Designing a minibinder against a Shouchella UPF0178 protein

A lone histidine, set in a loop, stands out in a site otherwise made mostly of helices. The site belongs to the UPF0178 protein SAMN05421737_10767 from Shouchella, and our binder is a 91-residue miniprotein. Every structure and binding effect described here is computed, and none has been measured.

The target sequence, which may be one domain of the protein: MGTKRNQIVYVDADSCPVKEEIISLCETYECDVVFVCSYAHDLNAPAHIKIVQVDCHKEAVDLYILAAVKETDVCVTQDYGLASLLLMKGVYVVSPRGHRYDEKTMDEMLQSRYLSQKERRSGKKVRGGPKKFTAIERDRFKQNLASLLDGE

The starting binder: MRRARYRRRVRVDEGFPDRRARARFLREQRPEDPAGAAAVLLALKFSERPGPPSVTAESARADGVLRVRTSGELRRPDGSVERVDVEIEVQ

A model of the two together, with the target as the first chain:
């Protein structure tokens, strides 16, 4: 069975800090890349990069990616709900912070996020403020995405 | 321009409590059913537990274009209700 379709890397672009790294790696590995964003965002990319703009609804980006992916594609996202469904479709999922999602740990991550949200509403102490994106995370992301694309 | 009406309608009345429940629901929707996947995604994002219906999703494919529309009302974790009416097209 021949396939005419290259592996595609779909990017949830509204909150992605590693767009340049994705573009460079996909050029190196000759993979197609699609940035999906709401059109409330102004996204700059080289002319040959495909950009899909969807409605301003937050969920439209996720819906587009979920509907467009095929088995063995790659998605870059921080959304655990989306990642959980993509994994069930056989899609490889990487966080911009560099970790790969897998099904075994996904239920634990979703449960932990649920409990944190519940604790915030109960008035219990809430951990942390915004986390800065670090050079170590950027390097980890590049290594993990490259490893995924090379295994094709 | 041809129009094919793929009349798949999926209703999600409640969120899913864990990965196994989601997997079971998706297997029942068939692997290529984008309406089922869309409905589950929205239930996960808007409802953490059972509540009143209702998100429905439908999909249609014509001339190489997949169209997915989702509509309904979803309860967020903070108790608020959000009306959803989103349509996307995928080549």
């Amino acid at each position: 069975m021949g396939t005419k379709r290259n592996q595609i890397v779909y990017v949830d672009a509204d909150s992605c800090p590693v767009k340049e790294e994705i573009i460079s790696l996909c050029e190196t590995y000759e993979c197609d890349v699609v940035f999906v964003c709401s059109y409330a965002h102004d996204l700059n990319a080289p002319a040959h990069i495909k950009i899909v703009q969807v409605d301003c609804h937050k969920e439209a980006v996720d819906l587009y990616i979920l509907a467009a992916v095929k088995e063995t594609d790659v998605c870059v996202t921080q959304d655990y709900g989306l990642a959980s469904l993509l994994l069930m479709k056989g899609v490889y999922v990487v966080s911009p912070r560099g970790h790969r999602y897998d099904e075994k740990t996904m239920d634990e991550m979703l449960q932990s996020r649920y409990l944190s949200q519940k604790e915030r509403r109960s008035g219990k102490k809430v951990r942390g403020g915004p986390k800065k994106f670090t050079a170590i995370e950027r390097d980890r992301f590049k290594q993990n995405l490259a490893s995924l694309l090379d295994g094709e | 321009m041809r129009r094919a009406r793929y009349r798949r309608r999926v209703r999600v009345d409640e969120g899913f409590p864990d990965r196994r429940a989601r997997a079971r629901f998706l297997r029942e929707q068939r692997p290529e059913d984008p309406a089922g996947a869309a409905a589950v995604l929205l239930a996960l994002k808007f409802s953490e537990r059972p509540g009143p219906p209702s998100v429905t999703a439908e999909s249609a494919r014509a001339d190489g274009v997949l169209r997915v529309r989702t509509s309904g009302e979803l309860r967020r974790p903070d108790g608020s209700v959000e009306r959803v009416d989103v349509e996307i097209e995928v080549q």

At the start, the binder meets the target with its first two helices and its fourth strand. Each design mutates the reference, meaning the best binder so far, and is compared with it. The starting binder is the initial reference.

1. How would Lys45→Val change the binder's engagement with the target? Prediction: it weakens engagement greatly. In the reference, Lys45 reaches from the binder's second helix to form salt bridges with the target's Asp62 and Asp79. Valine is short and uncharged, and with it the binder has no reliable modelled pose. The likely cause is that the aspartates lose their positive partner. The reference stays.

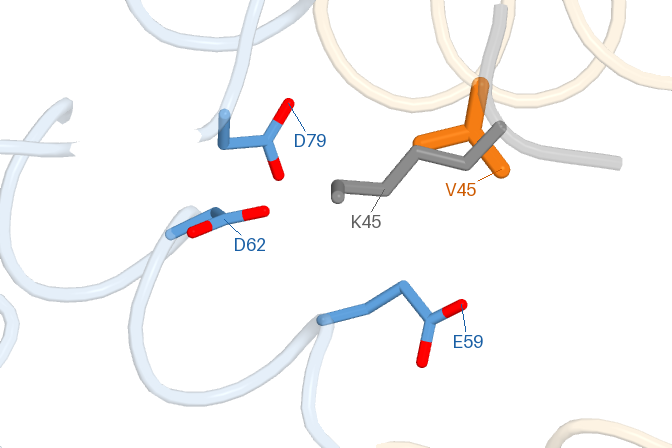
Binder Lys45→Val beside target Glu59, Asp62 and Asp79, with the old side chain gray, the new one orange and target residues blue. The close-ups each come from a single predicted structure, whose polar contacts are dashed; the text counts only contacts that most of the models share.

2. Does the binder bind the target better with Val90→Arg? Prediction: no, worse. Val90, on the binder's fourth strand, rests against the target's Tyr64 and Ala68. With arginine the binder adopts a different pose, and the new side chain lies against the target's Met88. A long, charged residue seems a poor match for the nonpolar patch that valine covers. We keep Val90.

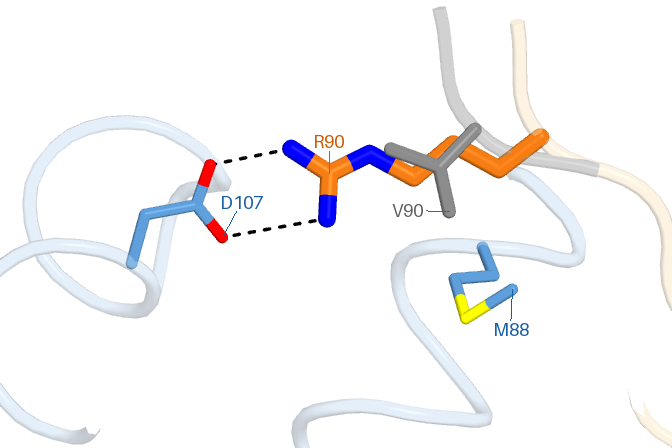
Val90→Arg with target Met88 and Asp107, the old binder overlaid on the new pose.

3. Does pairing Leu42→Ile with Leu66→Tyr compromise binding relative to the reference? Prediction: yes, severely. The binder's Leu42, in the second helix, leans on the target's Glu59, while the binder's Leu66, in the third strand, only grazes the target's Ala67. The double mutant finds no convincing pose. Isoleucine branches close to the backbone, which suits helices less well, and tyrosine needs more room than leucine. Either could be responsible, and neither is kept.

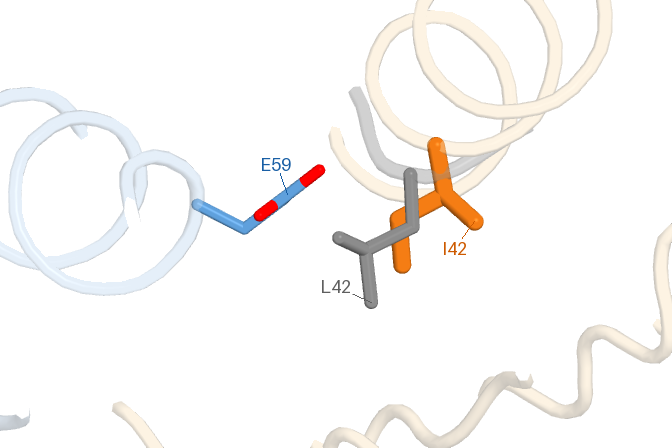
Leu42→Ile on the binder, beside target Glu59.

4. How would Lys45→Arg change engagement? Prediction: it weakens it greatly. Arginine keeps the positive charge that lysine offers the target's Asp62 and Asp79, yet no dependable pose emerges. Taken with the valine result, this suggests that the spot selects for shape as well as charge. Lysine's compact amino group may fit where arginine's broad, flat tip cannot. Lys45 stays.

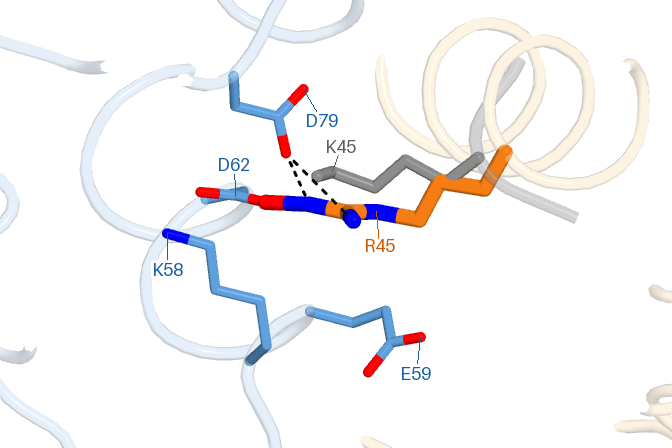
Lys45→Arg with target Lys58, Glu59, Asp62 and Asp79.

5. Does the binder bind better with Leu42→Asn? Prediction: no, much worse. Leucine's contact with the target's Glu59 gives way to a complex with no trustworthy pose. Although glutamate is charged, its stem offers a nonpolar surface, which the shorter, polar asparagine may cover poorly. Asparagine is also a weaker helix former, so the binder's own structure could suffer. The reference is unchanged.

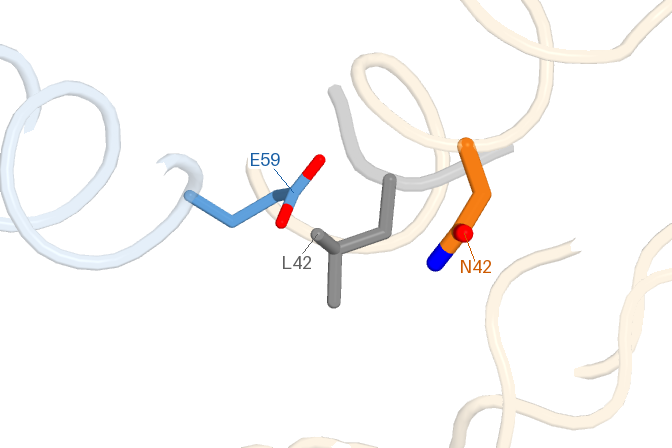
Leu42→Asn next to target Glu59.

6. Does Gly15→Pro compromise binding? Prediction: no, it improves it. Gly15 sits in a binder loop ahead of the first helix and has no lasting contact with the target. Proline brushes the target's Tyr114, Gln117 and Arg121. Such light touches explain little, though replacing the most flexible residue with a rigid one may steady the loop. This design becomes the reference.

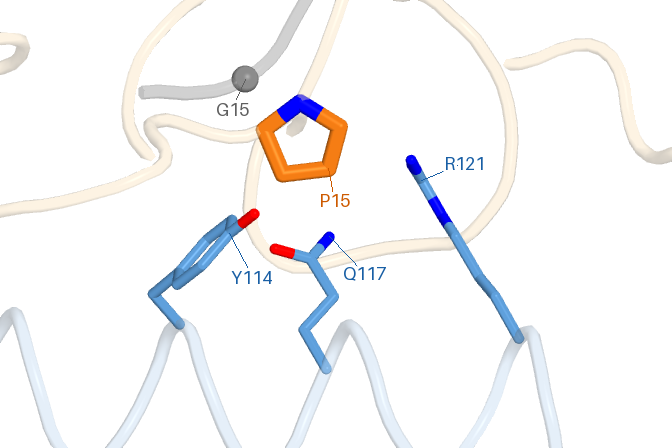
Gly15→Pro with target Tyr114, Gln117 and Arg121, the old binder overlaid on the new pose.

7. How would Arg22→Tyr change engagement? Prediction: it leaves engagement about the same. In the current reference, Arg22 on the binder's first helix hydrogen-bonds to the target's Ser84 and lies against its Leu110. Tyrosine keeps the Leu110 contact without the hydrogen bond. Elsewhere, binder Leu44 loses target Leu85, and binder Val84 loses target His57. The hydrogen bond appears dispensable, at least when a large side chain still covers Leu110. With no clear gain, Arg22 stays.

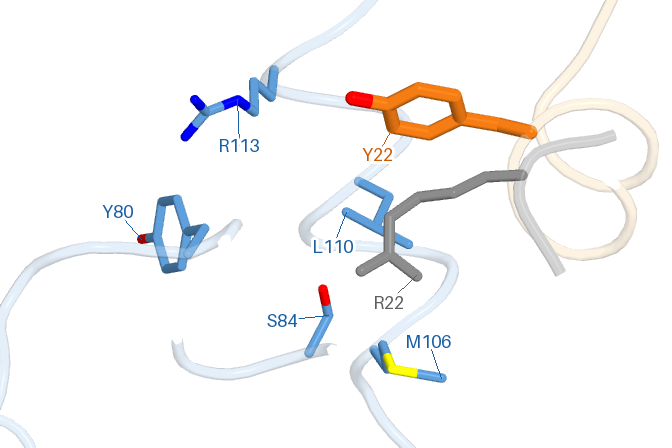
Arg22→Tyr among target Tyr80, Ser84, Met106, Leu110 and Arg113.

8. Does the binder bind better with Leu41→Val? Prediction: no, far worse. Leu41 projects from the binder's second helix into a largely hydrophobic pocket formed by the target's Asp62, Leu63, Leu66, Leu82 and Leu85. With valine, the binder fails to settle into a credible pose. Valine is nonpolar too, but it is shorter and probably cannot fill the pocket. We keep Leu41.

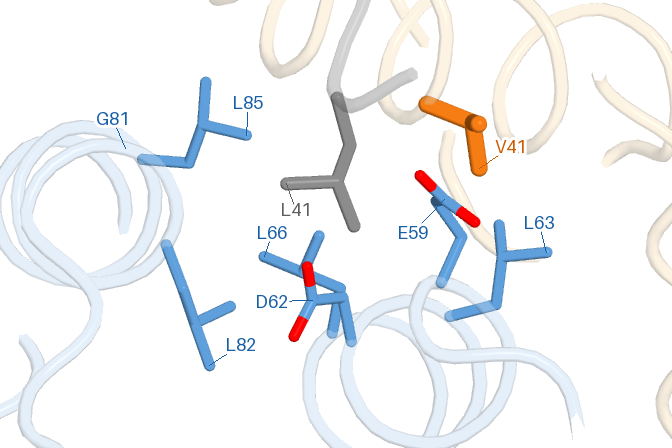
Leu41→Val with target Glu59, Asp62, Leu63, Leu66, Gly81, Leu82 and Leu85.

9. Does combining Asp18→Val with Leu41→Gln compromise binding? Prediction: yes, severely. The binder's Asp18 is a loop residue that just skims the target's Gln111, whereas Leu41 occupies the leucine-lined pocket. Again there is no reliable pose. Glutamine has enough length but would put a polar amide among nonpolar side chains. That makes it the likelier cause, although this design cannot separate the two mutations. Both are dropped.

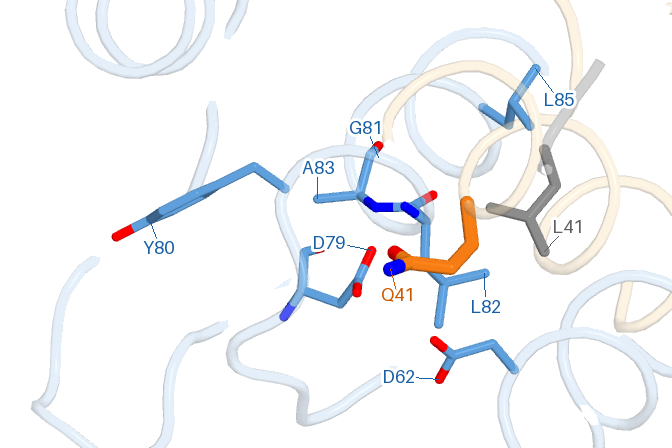
Leu41→Gln with target Asp62, Asp79, Tyr80, Gly81, Leu82, Ala83 and Leu85, the variant overlaid on the earlier design's pose.

10. How would Glu14→Ala together with Pro15→Ser change engagement? Prediction: it remains roughly unchanged. Neither residue at binder position 14 holds a contact with the target. Ser15 still grazes the target's Tyr114, but not Gln117 or Arg121. Binder Arg22 also loses its hydrogen bond to target Ser84, and binder Val84 leaves target His57. The loop evidently can do without proline, at least alongside Ala14, so rigidity may not be the whole story. The reference stands.

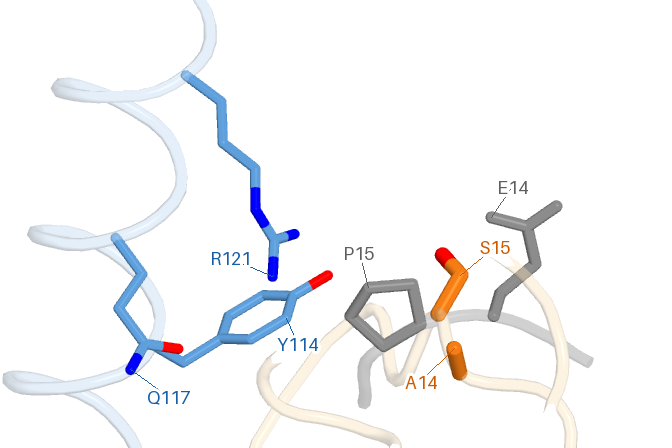
Pro15→Ser and Glu14→Ala, shown with target Tyr114, Gln117 and Arg121.

11. Does the binder bind better with Pro15→Asp and Pro53→Val? Prediction: yes, better. Asp15 gives up proline's light contacts, and position 53, in the binder's second strand, has no steady target contact before or after. The pose shifts, however. Binder Arg19 moves from target Asp107 to Tyr114, while binder Arg20 now lies against Asp107 and binder Arg24 forms a salt bridge with it. The binder's Arg22 loses its hydrogen bond to target Ser84, and its Leu26 leaves target Met88. Any benefit seems indirect, and this comparison cannot assign it to either mutation. Both enter the new reference.

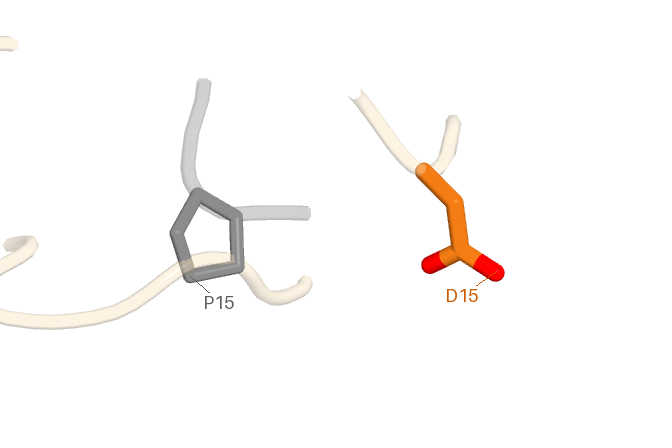
Pro15→Asp, with the old binder overlaid on the new pose and no target residue close enough to draw.

12. Does Ala38→Leu compromise binding? Prediction: yes, by a wide margin. Ala38, on the binder's second helix, lightly touches the target's Leu63 and Leu66. Leucine presses more fully against both, but the neighboring binder residue, Ala37, loses its contact with target Leu66. The extra bulk may prop the helix away from the surface, a reminder that more contact at one position need not mean a better fit overall. Ala38 stays.

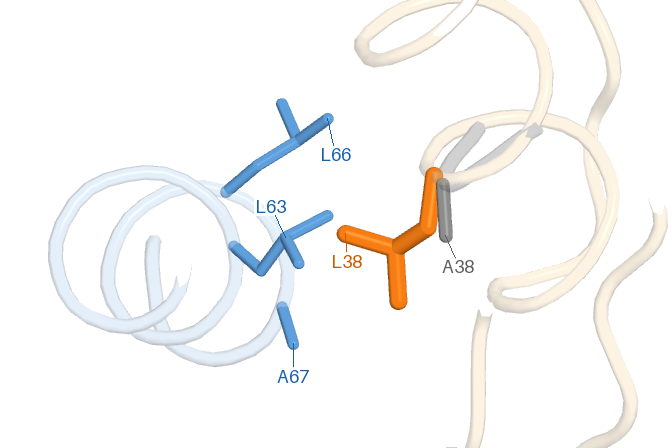
Ala38→Leu against target Leu63, Leu66 and Ala67.

13. How would Leu41→Ala with Val90→Ile change engagement? Prediction: it weakens it greatly. Of the target pocket that Leu41 fills, alanine reaches only Leu66. Ile90 keeps valine's contacts with the target's Tyr64 and Ala68 and adds Ala67. Elsewhere, the binder's Arg20, Ala37 and Val40 lose the target's Asp107, Leu66 and Leu85, respectively, and binder Arg49 comes close to the like-charged target Lys58. The emptied pocket is the probable cause, in line with the earlier valine result there, but isoleucine's own effect is unknown. Neither mutation is kept.

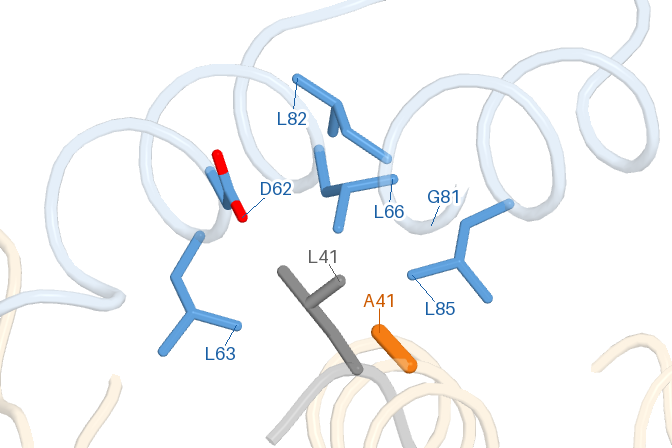
Leu41→Ala with target Asp62, Leu63, Leu66, Gly81, Leu82 and Leu85.

14. Does the binder bind better with Asp15→Pro? Prediction: yes, better. Neither residue holds a contact with the target here, so the effect presumably travels through the loop to the first helix. Binder Arg19 returns to target Asp107, forming a salt bridge, and hydrogen-bonds to target Gln111. Meanwhile the binder's Arg20 and Arg24 release Asp107, and its Arg27 leaves target Met88. This design becomes the reference. It differs from design 6 only by Val53, which implies that valine helps too, perhaps because it suits a strand better than proline does.

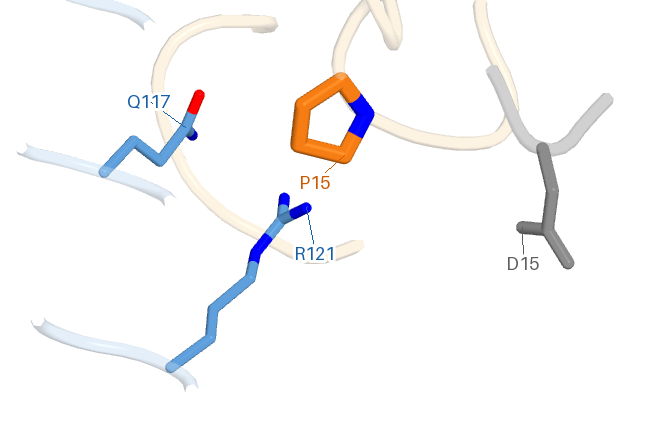
Asp15→Pro with target Gln117 and Arg121, the old binder overlaid on the new pose.

15. Does combining Pro15→Asn with Lys45→Asn compromise binding? Prediction: yes, it does. Binder position 15 stays clear of the target. Lys45 lies along the target's Glu59 and forms salt bridges with Asp62 and Asp79, whereas the neutral Asn45 only brushes those aspartates and Gly81. Binder Arg19 also loses target Leu110. The missing salt bridges are a plausible cause, but the loop mutation may contribute. The reference is retained.

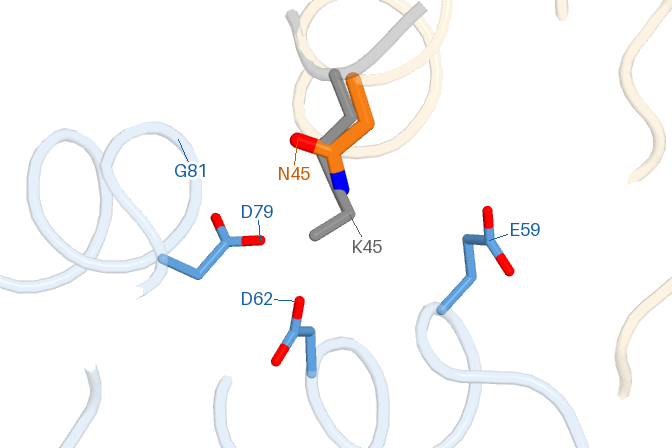
Lys45→Asn with target Glu59, Asp62, Asp79 and Gly81.

The best binder overall is design 14, which carries Gly15→Pro and Pro53→Val. It is predicted to bind far better than the start, with a confidently modelled interface, even though neither mutated residue keeps a steady contact with the target.

The final sequence: MRRARYRRRVRVDEPFPDRRARARFLREQRPEDPAGAAAVLLALKFSERPGPVSVTAESARADGVLRVRTSGELRRPDGSVERVDVEIEVQ

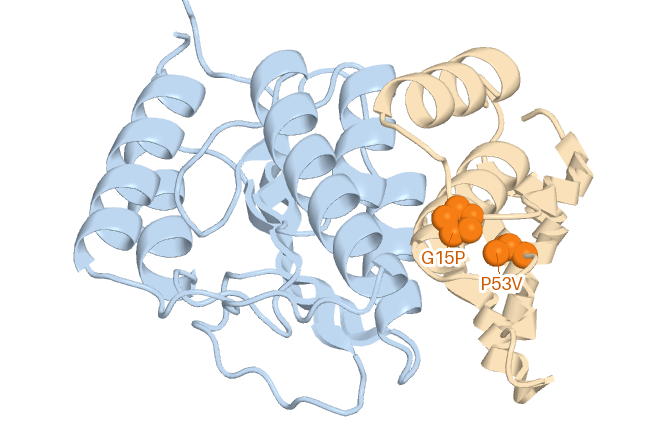
The whole final complex, with the target pale blue, the binder pale orange and the side chains that differ from the start as orange spheres.

So what does this target want? The predictions favor a binder anchored by its second helix. There, Leu41 fills the pocket lined by the target's Leu63, Leu66, Leu82 and Leu85, Lys45 pairs with the target's Asp62 and Asp79, and Leu42 rests on the target's Glu59. Binder position 38 does better with alanine than with leucine.

Around that core, the modelled interface places the binder's nonpolar Val86, Ile88 and Val90 along the target surface from His57 to Ala68. On the first helix, Arg19 meets the target's Asp107 and Gln111, and position 22 accepts arginine or tyrosine against target Leu110. Away from direct contact, the predictions favor proline at binder position 15 and valine at 53. They argue against smaller or polar residues at 41, asparagine at 42, added bulk at 38, arginine at 90, and replacing Lys45, even with arginine.